Designing a minibinder against the ribonuclease VapC

A lone proline, set in a loop, distinguished the binding site on the bacterial ribonuclease VapC. The rest of the site was mostly helical, mixing alanines and larger hydrophobic residues with charged side chains.

Target sequence: MIHLDTSVLVDALTGPRRSARALRRAIEQGERILLSTLVVYEWLRGPRSDEELAAQEALFPRESAVAFGREEAALAATLYRAVRRPRGREIDLAVAACAITHGAQFWTLNSEDFRDVPELALFAPGGA

Starting design, a 63-residue minibinder: MSEEHLLRVFREMVERFERRRREGDREGQRAVLEILEWLELFARVYGFPELAEEIRRAIRERR

Predicted starting complex, target first:
Amino acid sequence: MIHLDTSVLVDALTGPRRSARALRRAIEQGERILLSTLVVYEWLRGPRSDEELAAQEALFPRESAVAFGREEAALAATLYRAVRRPRGREIDLAVAACAITHGAQFWTLNSEDFRDVPELALFAPGGA
Amino acid sequence: MSEEHLLRVFREMVERFERRRREGDREGQRAVLEILEWLELFARVYGFPELAEEIRRAIRERR
């Protein structure tokens, strides 16, 4: 099970599609893909083309997104107090909390920004 | 992910492709074909092989 960060979602569905092959491969190998409602928010606030919005709704419909709820809020607060430099990372830590509570690996293009987050398992797409 | 969702989205994307074709929008047509390729993958992975074949046929006819 893999929770996508916004960076991977954008990199897979827009522009040169640099992450699309790795995402297809993960799905083909049987990995379940999760998005939190926080990632959906960052995606929808855009800018996005009509076709990009259609792609996201086709593949990862909003009604299937995992909520940032009470458990995630409590964990995100714990993570905020645990990391050394939490300012400006509030959304990143909240998304990480959603991945942790669902037992998902976290896939991001900014893995260095998450190495200090306790209990977070980072997904490393194979040498692609 | 349900077959009903995939089928609904597949039909919507075919209609969108035909609209982009009538408008002469080649970039929009390519974008919709890309979405159809994702839908075909999901149909295979989620266990809807007959839908996956239907989507593959729709892609071939529009390339």
């Amino acid at each position: 099970m893999i929770h996508l960060d916004t960076s991977v979602l954008v990199d897979a569905l827009t522009g040169p599609r640099r992450s699309a092959r790795a995402l297809r491969r993960a799905i083909e190998q049987g990995e379940r893909i999760l998005l939190s409602t926080l990632v959906v928010y960052e995606w929808l606030r855009g800018p996005r083309s009509d076709e990009e919005l259609a792609a996201q709704e086709a593949l990862f419909p909003r009604e299937s997104a995992v909520a940032f709820g009470r458990e995630e809020a409590a964990l995100a607060a714990t993570l905020y107090r645990a990391v050394r430099r939490p300012r400006g990372r509030e959304i990143d830590l909240a998304v990480a909390a959603c991945a942790i509570t669902h037992g998902a690996q976290f896939w991001t293009l900014n893995s260095e920004d998450f190495r200090d987050v306790p209990e977070l398992a980072l997904f490393a797409p194979g040498g692609a | 992910m349900s077959e009903e969702h995939l089928l609904r989205v597949f039909r919507e994307m075919v209609e969108r492709f035909e609209r982009r074709r009538r408008e002469g929008d080649r970039e929009g047509q390519r974008a919709v074909l890309e979405i159809l390729e994702w839908l075909e993958l999901f149909a295979r992975v989620y266990g809807f092989p007959e839908l996956a074949e239907e989507i593959r046929r729709a892609i071939r006819e529009r390339r």

All structures and outcomes here were computed, and none was tested by experiment. The binder faced the target with its first and second helices. Each trial mutated the best design so far, called the reference, and was compared with it.

Trial 1. The binder received tryptophan in place of Met1, tryptophan in place of Ile35 and valine in place of Trp38. Met1 had grazed target Ala58 and Leu59, Ile35 had rested on target Ala54 and Ala55, and Trp38 had covered target Leu13, Ala20, Leu23, Arg24, Ile27 and Leu59. The combination was predicted to be severely damaging. No reliable complex emerged. Crowding at 35 and an emptied space at 38 were plausible causes, but neither was isolated.

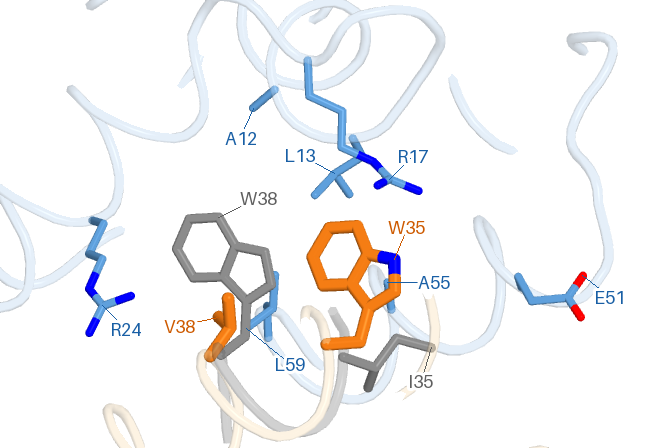
Tryptophan in place of Ile35 and valine in place of Trp38 near target Leu13, Ala55 and Leu59, with old side chains gray, new ones orange and target residues blue. Here and below, any dashes link polar atoms that lie close in one sampled model; only those that persist from model to model count as bonds in the text.

Trial 2. The second helix took glutamine in place of Leu41, which had lain against target Arg24, Ile27 and Glu28. The design ranked far worse. Glutamine hydrogen-bonded to Glu28 and the backbone of Arg24 but left Ile27. The polar bonds apparently could not repay the lost hydrophobic contact.

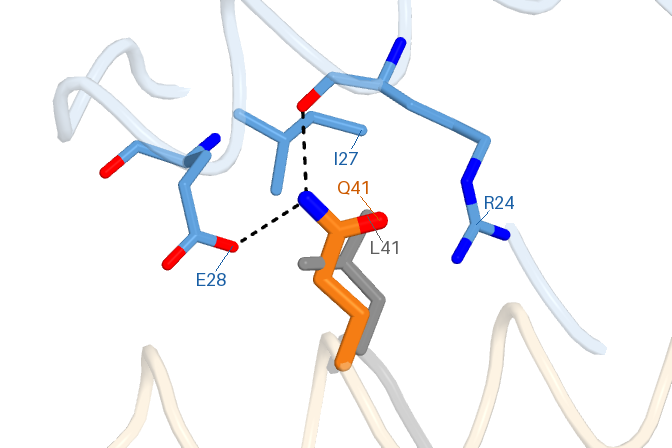
Glutamine in place of Leu41, with target Arg24, Ile27 and Glu28.

Trial 3. The same contacts were tested with valine in place of Leu41. This was predicted to impair binding. Valine kept target Arg24 and Glu28 but fell short of Ile27, suggesting that the position needed reach as well as hydrophobicity.

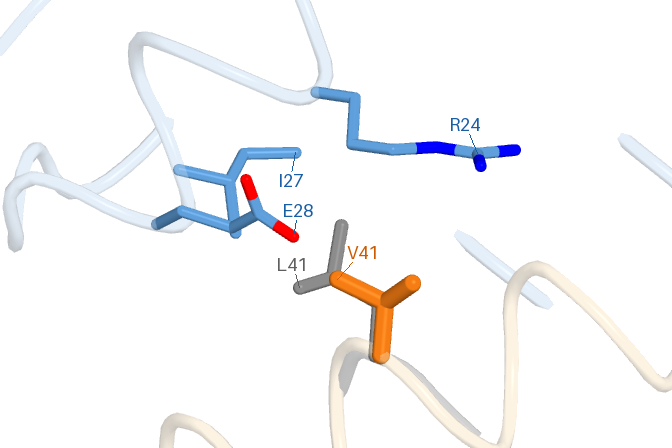
Valine in place of Leu41, with target Arg24, Ile27 and Glu28.

Trial 4. The first helix took lysine in place of Arg20, a salt-bridge partner of target Glu51. The mutation was predicted to be tolerated. Lysine kept the bridge, so either positive group seemed to serve. Binder Met13 lost target Ala54 and binder Trp38 lost target Leu13, without evident cost.

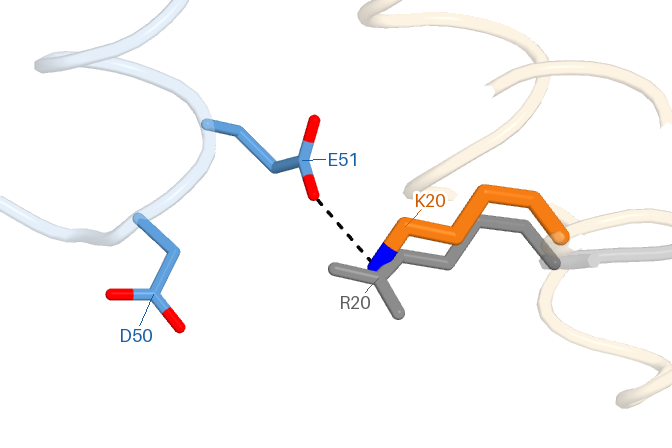
Lysine in place of Arg20, with target Asp50 and Glu51.

Trial 5. The binder carried tyrosine in place of Trp38, whose rings had spanned the hydrophobic patch around target Leu23. By the model, it was less likely to bind. Tyrosine retained target Leu23, Arg24, Ile27 and Leu59 but missed Leu13 and Ala20, probably because its smaller ring covered less surface.

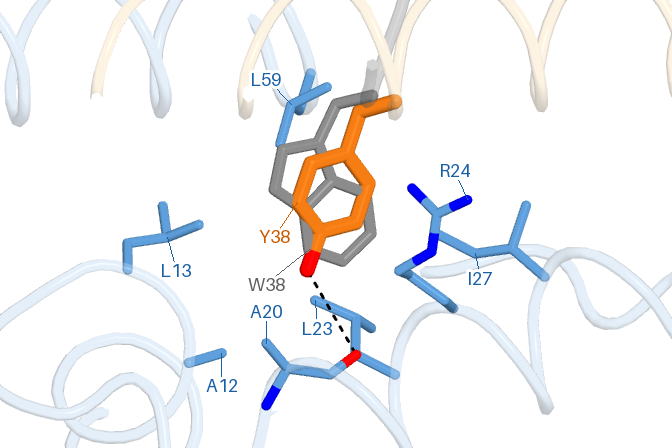
Tyrosine in place of Trp38, with target Leu13, Ala20, Leu23, Arg24, Ile27 and Leu59.

Trial 6. This trial combined glutamate in place of Met1, isoleucine in place of Val32 and lysine in place of Leu41. Met1 had brushed target Ala58 and Leu59, Val32 had brushed target Glu51, and Leu41 had met target Arg24, Ile27 and Glu28. The design ranked far worse. The model found no dependable binding arrangement. A charge at 41 may have been unwelcome, although the mutations could not be judged separately.

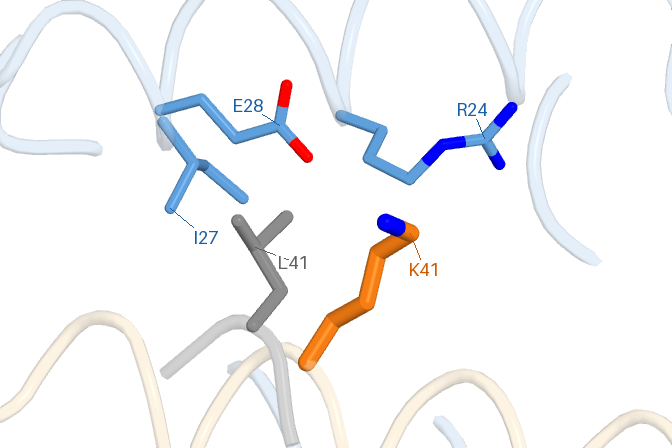
Lysine in place of Leu41, with target Arg24, Ile27 and Glu28.

Trial 7. The binder received lysine in place of Arg44, which had formed a salt bridge with target Glu28. Predicted binding was about unchanged. Lysine made no lasting target contact, so the bridge appeared to contribute little.

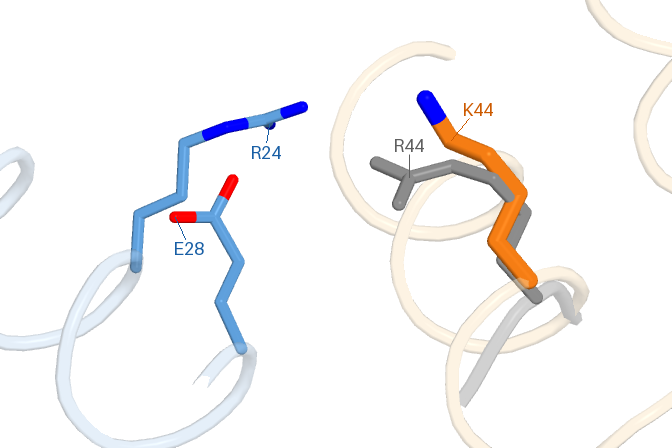
Lysine in place of Arg44, with target Arg24 and Glu28.

Trial 8. With glutamine in place of Arg44, the charge facing target Glu28 was removed altogether. This was predicted to be tolerated. Glutamine also stayed clear of the target. Exposed salt bridges often yield little because water solvates both partners well, which could explain both results.

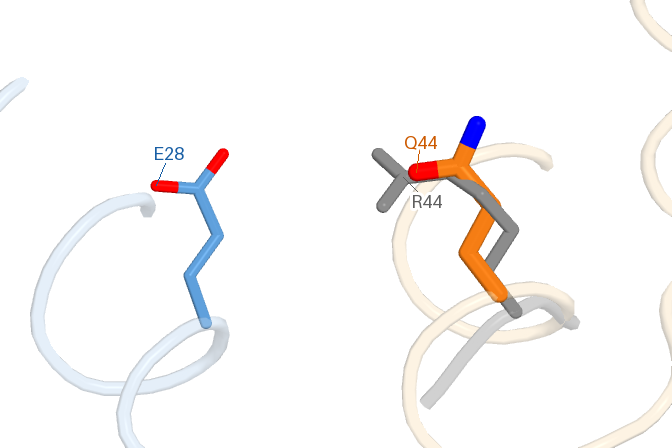
Glutamine in place of Arg44, with target Glu28.

Trial 9. The second helix took arginine in place of Ile35, which had sat on target Ala54 and Ala55. The mutation was predicted to be highly damaging. No trustworthy complex was obtained. Those alanines probably offered neither room for a long side chain nor compensation for a buried charge.

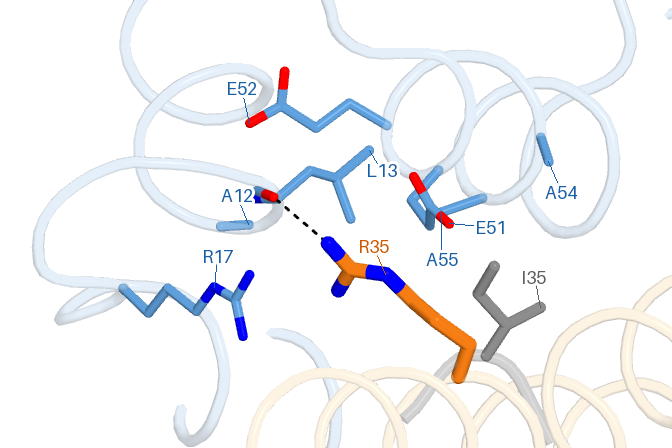
Arginine in place of Ile35, with target Glu51, Ala54 and Ala55.

Trial 10. The binder carried valine in place of His5, which had hydrogen-bonded to the backbone of target Ala58 and leaned on target Pro61. It ranked worse. Valine kept Pro61 but could not make the hydrogen bond, a likely cause. Several other contacts shifted, and a new salt bridge from binder Arg8 to target Glu63 did not rescue the design.

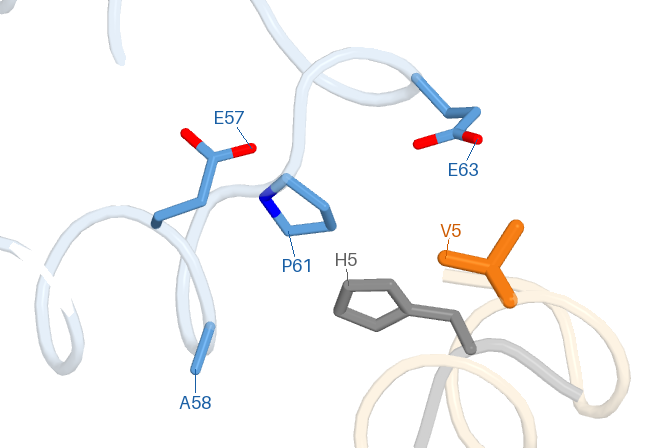
Valine in place of His5, with target Ala58, Pro61 and Glu63.

Trial 11. The second helix received isoleucine in place of Leu39, which had only skimmed target Ala58. This was predicted to improve binding, and the design became the reference. Isoleucine touched Ala58 just as lightly, while binder His5 settled against it and binder Met13 left target Ala54. These small shifts did not clearly explain the gain.

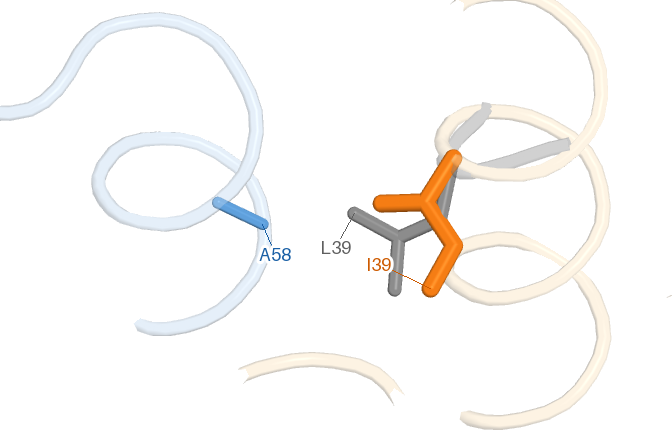
Isoleucine in place of Leu39, with target Ala58.

Trial 12. The new reference took proline in place of Glu34, the salt-bridge partner of target Arg17. By the model, it was far less likely to bind. Proline scarcely reached Arg17, and neighbouring Ile35 shifted from target Ala54 to Glu51. Proline both removed the charge and could have distorted the helix, so the bridge's own worth remained uncertain.

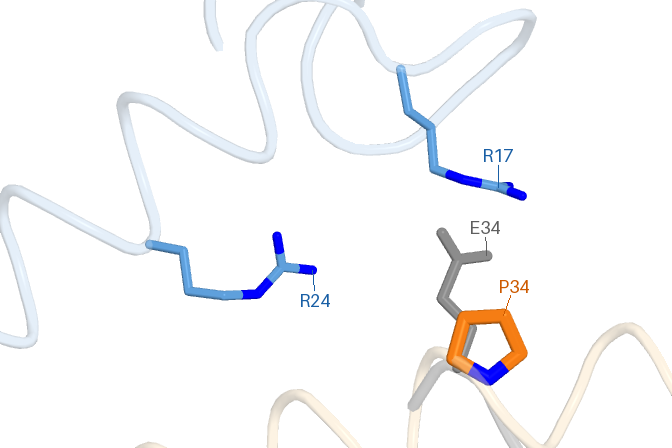
Proline in place of Glu34, with target Arg17 and Arg24.

Trial 13. The only mutation was isoleucine in place of Val32, which had made glancing contact with target Glu51. It was predicted to impair binding. Isoleucine remained marginal, but binder Arg16 lost its packing and salt bridge with Glu51. The added bulk may have disturbed that pairing.

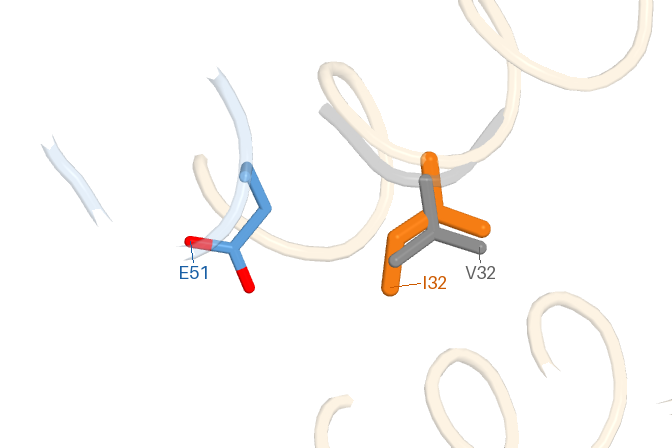
Isoleucine in place of Val32, with target Glu51.

Trial 14. The binder's terminus received leucine in place of Met1, which had grazed target Ala58 and Leu59. The design ranked worse. Leucine lay on target Pro61, while binder Arg44 came close to the like-charged target Arg24. Repulsion was possible, but its link to so distant a mutation was unclear.

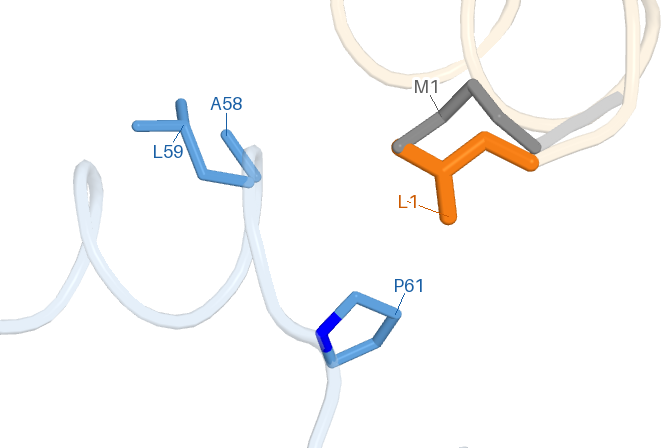
Leucine in place of Met1, with target Ala58, Leu59 and Pro61.

Trial 15. The first helix carried tryptophan in place of His5, which had touched target Ala58 and Pro61 and hydrogen-bonded to the Ala58 backbone. The mutation was predicted to be damaging. Like valine, tryptophan kept only Pro61. A smaller and a larger residue had now both lost the hydrogen bond, pointing to that bond as histidine's advantage.

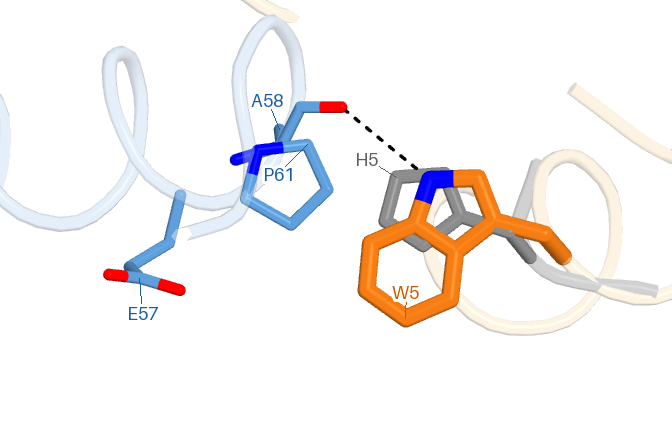
Tryptophan in place of His5, with target Glu57, Ala58 and Pro61.

Trial 16. With valine in place of Ile35, the side chain on target Ala54 and Ala55 lost one carbon. The design ranked far worse. Valine held Ala55 but not Ala54, and binder His5 stopped packing against target Ala58. Together with the arginine result, this suggested a demand for a close hydrophobic fit.

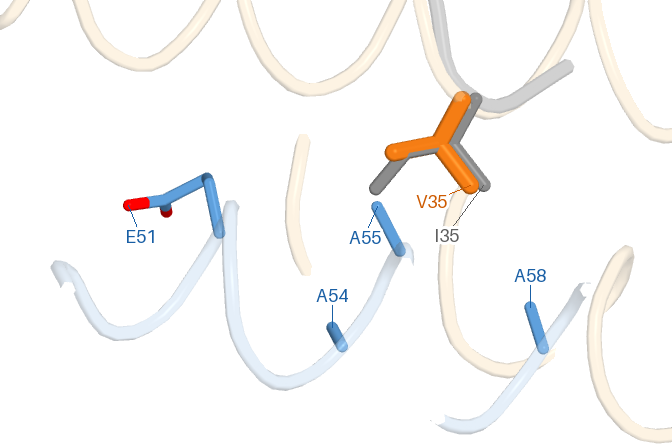
Valine in place of Ile35, with target Ala54 and Ala55.

Trial 17. The binder received leucine in place of Phe42, which had contacted target Ile27 and Leu59. This was predicted to be advantageous and was carried forward. Leucine kept only Leu59, but binder Met13 regained target Ala54 and binder Ile35 reached target Glu51. The smaller side chain perhaps let the helices seat more closely.

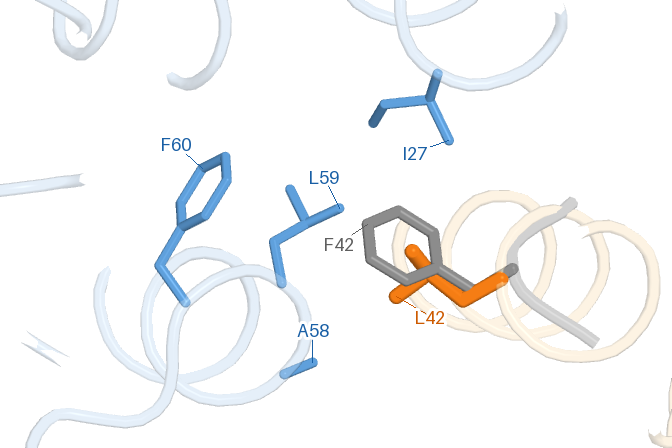
Leucine in place of Phe42, with target Ile27 and Leu59.

Trial 18. The binder took glutamine in place of Val9, alanine in place of Met13 and alanine in place of Gly28. Val9 had touched target Ala58, Met13 had touched target Ala54, and Gly28 had made no stable contact. The design was more likely to bind, by the model, and became the reference. Gln9 kept Ala58, Ala13 lost contact, Ala28 brushed target Glu51, and binder Ile39 now pressed against Ala58. Better seating or a steadier helix without glycine may have helped, but no single mutation could be credited.

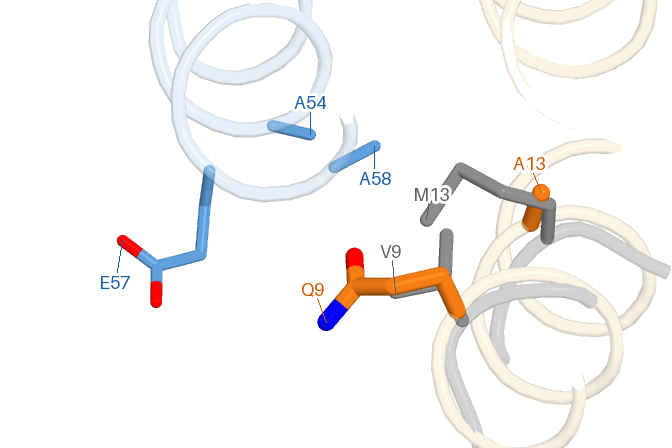
Glutamine in place of Val9 and alanine in place of Met13, with target Ala54, Glu57 and Ala58.

Trial 19. The first helix received tryptophan in place of Gln9, which had rested on target Ala58. The design ranked about the same, and the reference stood. Tryptophan spread over target Ala54, Glu57 and Ala58, so this position evidently had room for bulk but gained nothing clear from it.

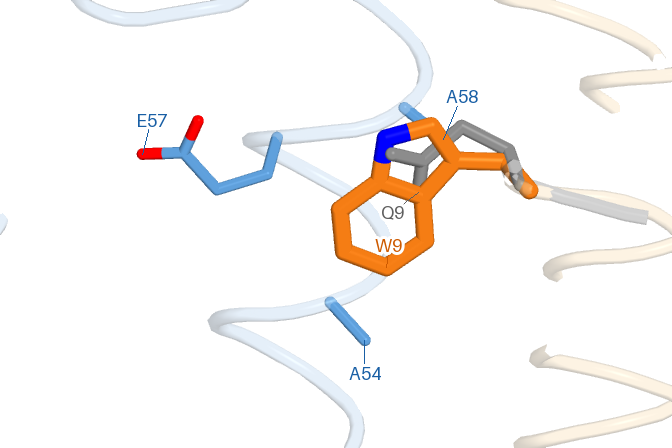
Tryptophan in place of Gln9, with target Ala54, Glu57 and Ala58.

The best design came from trial 18 and carried Gln9, Ala13, Ala28, Ile39 and Leu42. It ranked far better than the start, with a confidently predicted interface.

Final design: MSEEHLLRQFREAVERFERRRREGDREAQRAVLEILEWIELLARVYGFPELAEEIRRAIRERR

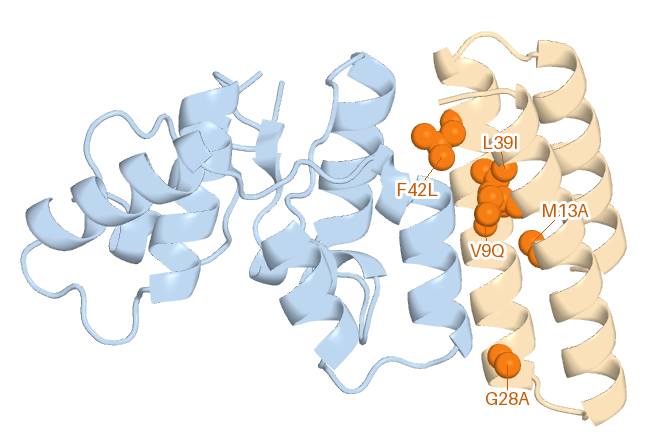
The whole final complex, with the target pale blue, the binder pale orange and side chains that differ from the start as orange spheres.

The predictions favored a well-fitted hydrophobic face on the binder's second helix: Ile35 on target Ala54 and Ala55, the broad rings of Trp38 over the patch around target Leu23, and Leu41 reaching target Ile27. Beside these, they preferred isoleucine at 39 near target Ala58, and leucine over phenylalanine at 42 against target Leu59.

Among polar contacts, the predictions favored His5 bonded to the backbone of target Ala58, positive residues at binder positions 16 and 20 facing target Glu51, and Glu34 opposite target Arg17, though only proline was tried there. Binder positions 9 and 44 were permissive. The choices to avoid, by the model, were smaller side chains at 35, 38 or 41, arginine at 35, glutamine at 41, proline at 34, extra bulk at 32, leucine at 1, and replacements for His5 that gave up its hydrogen bond.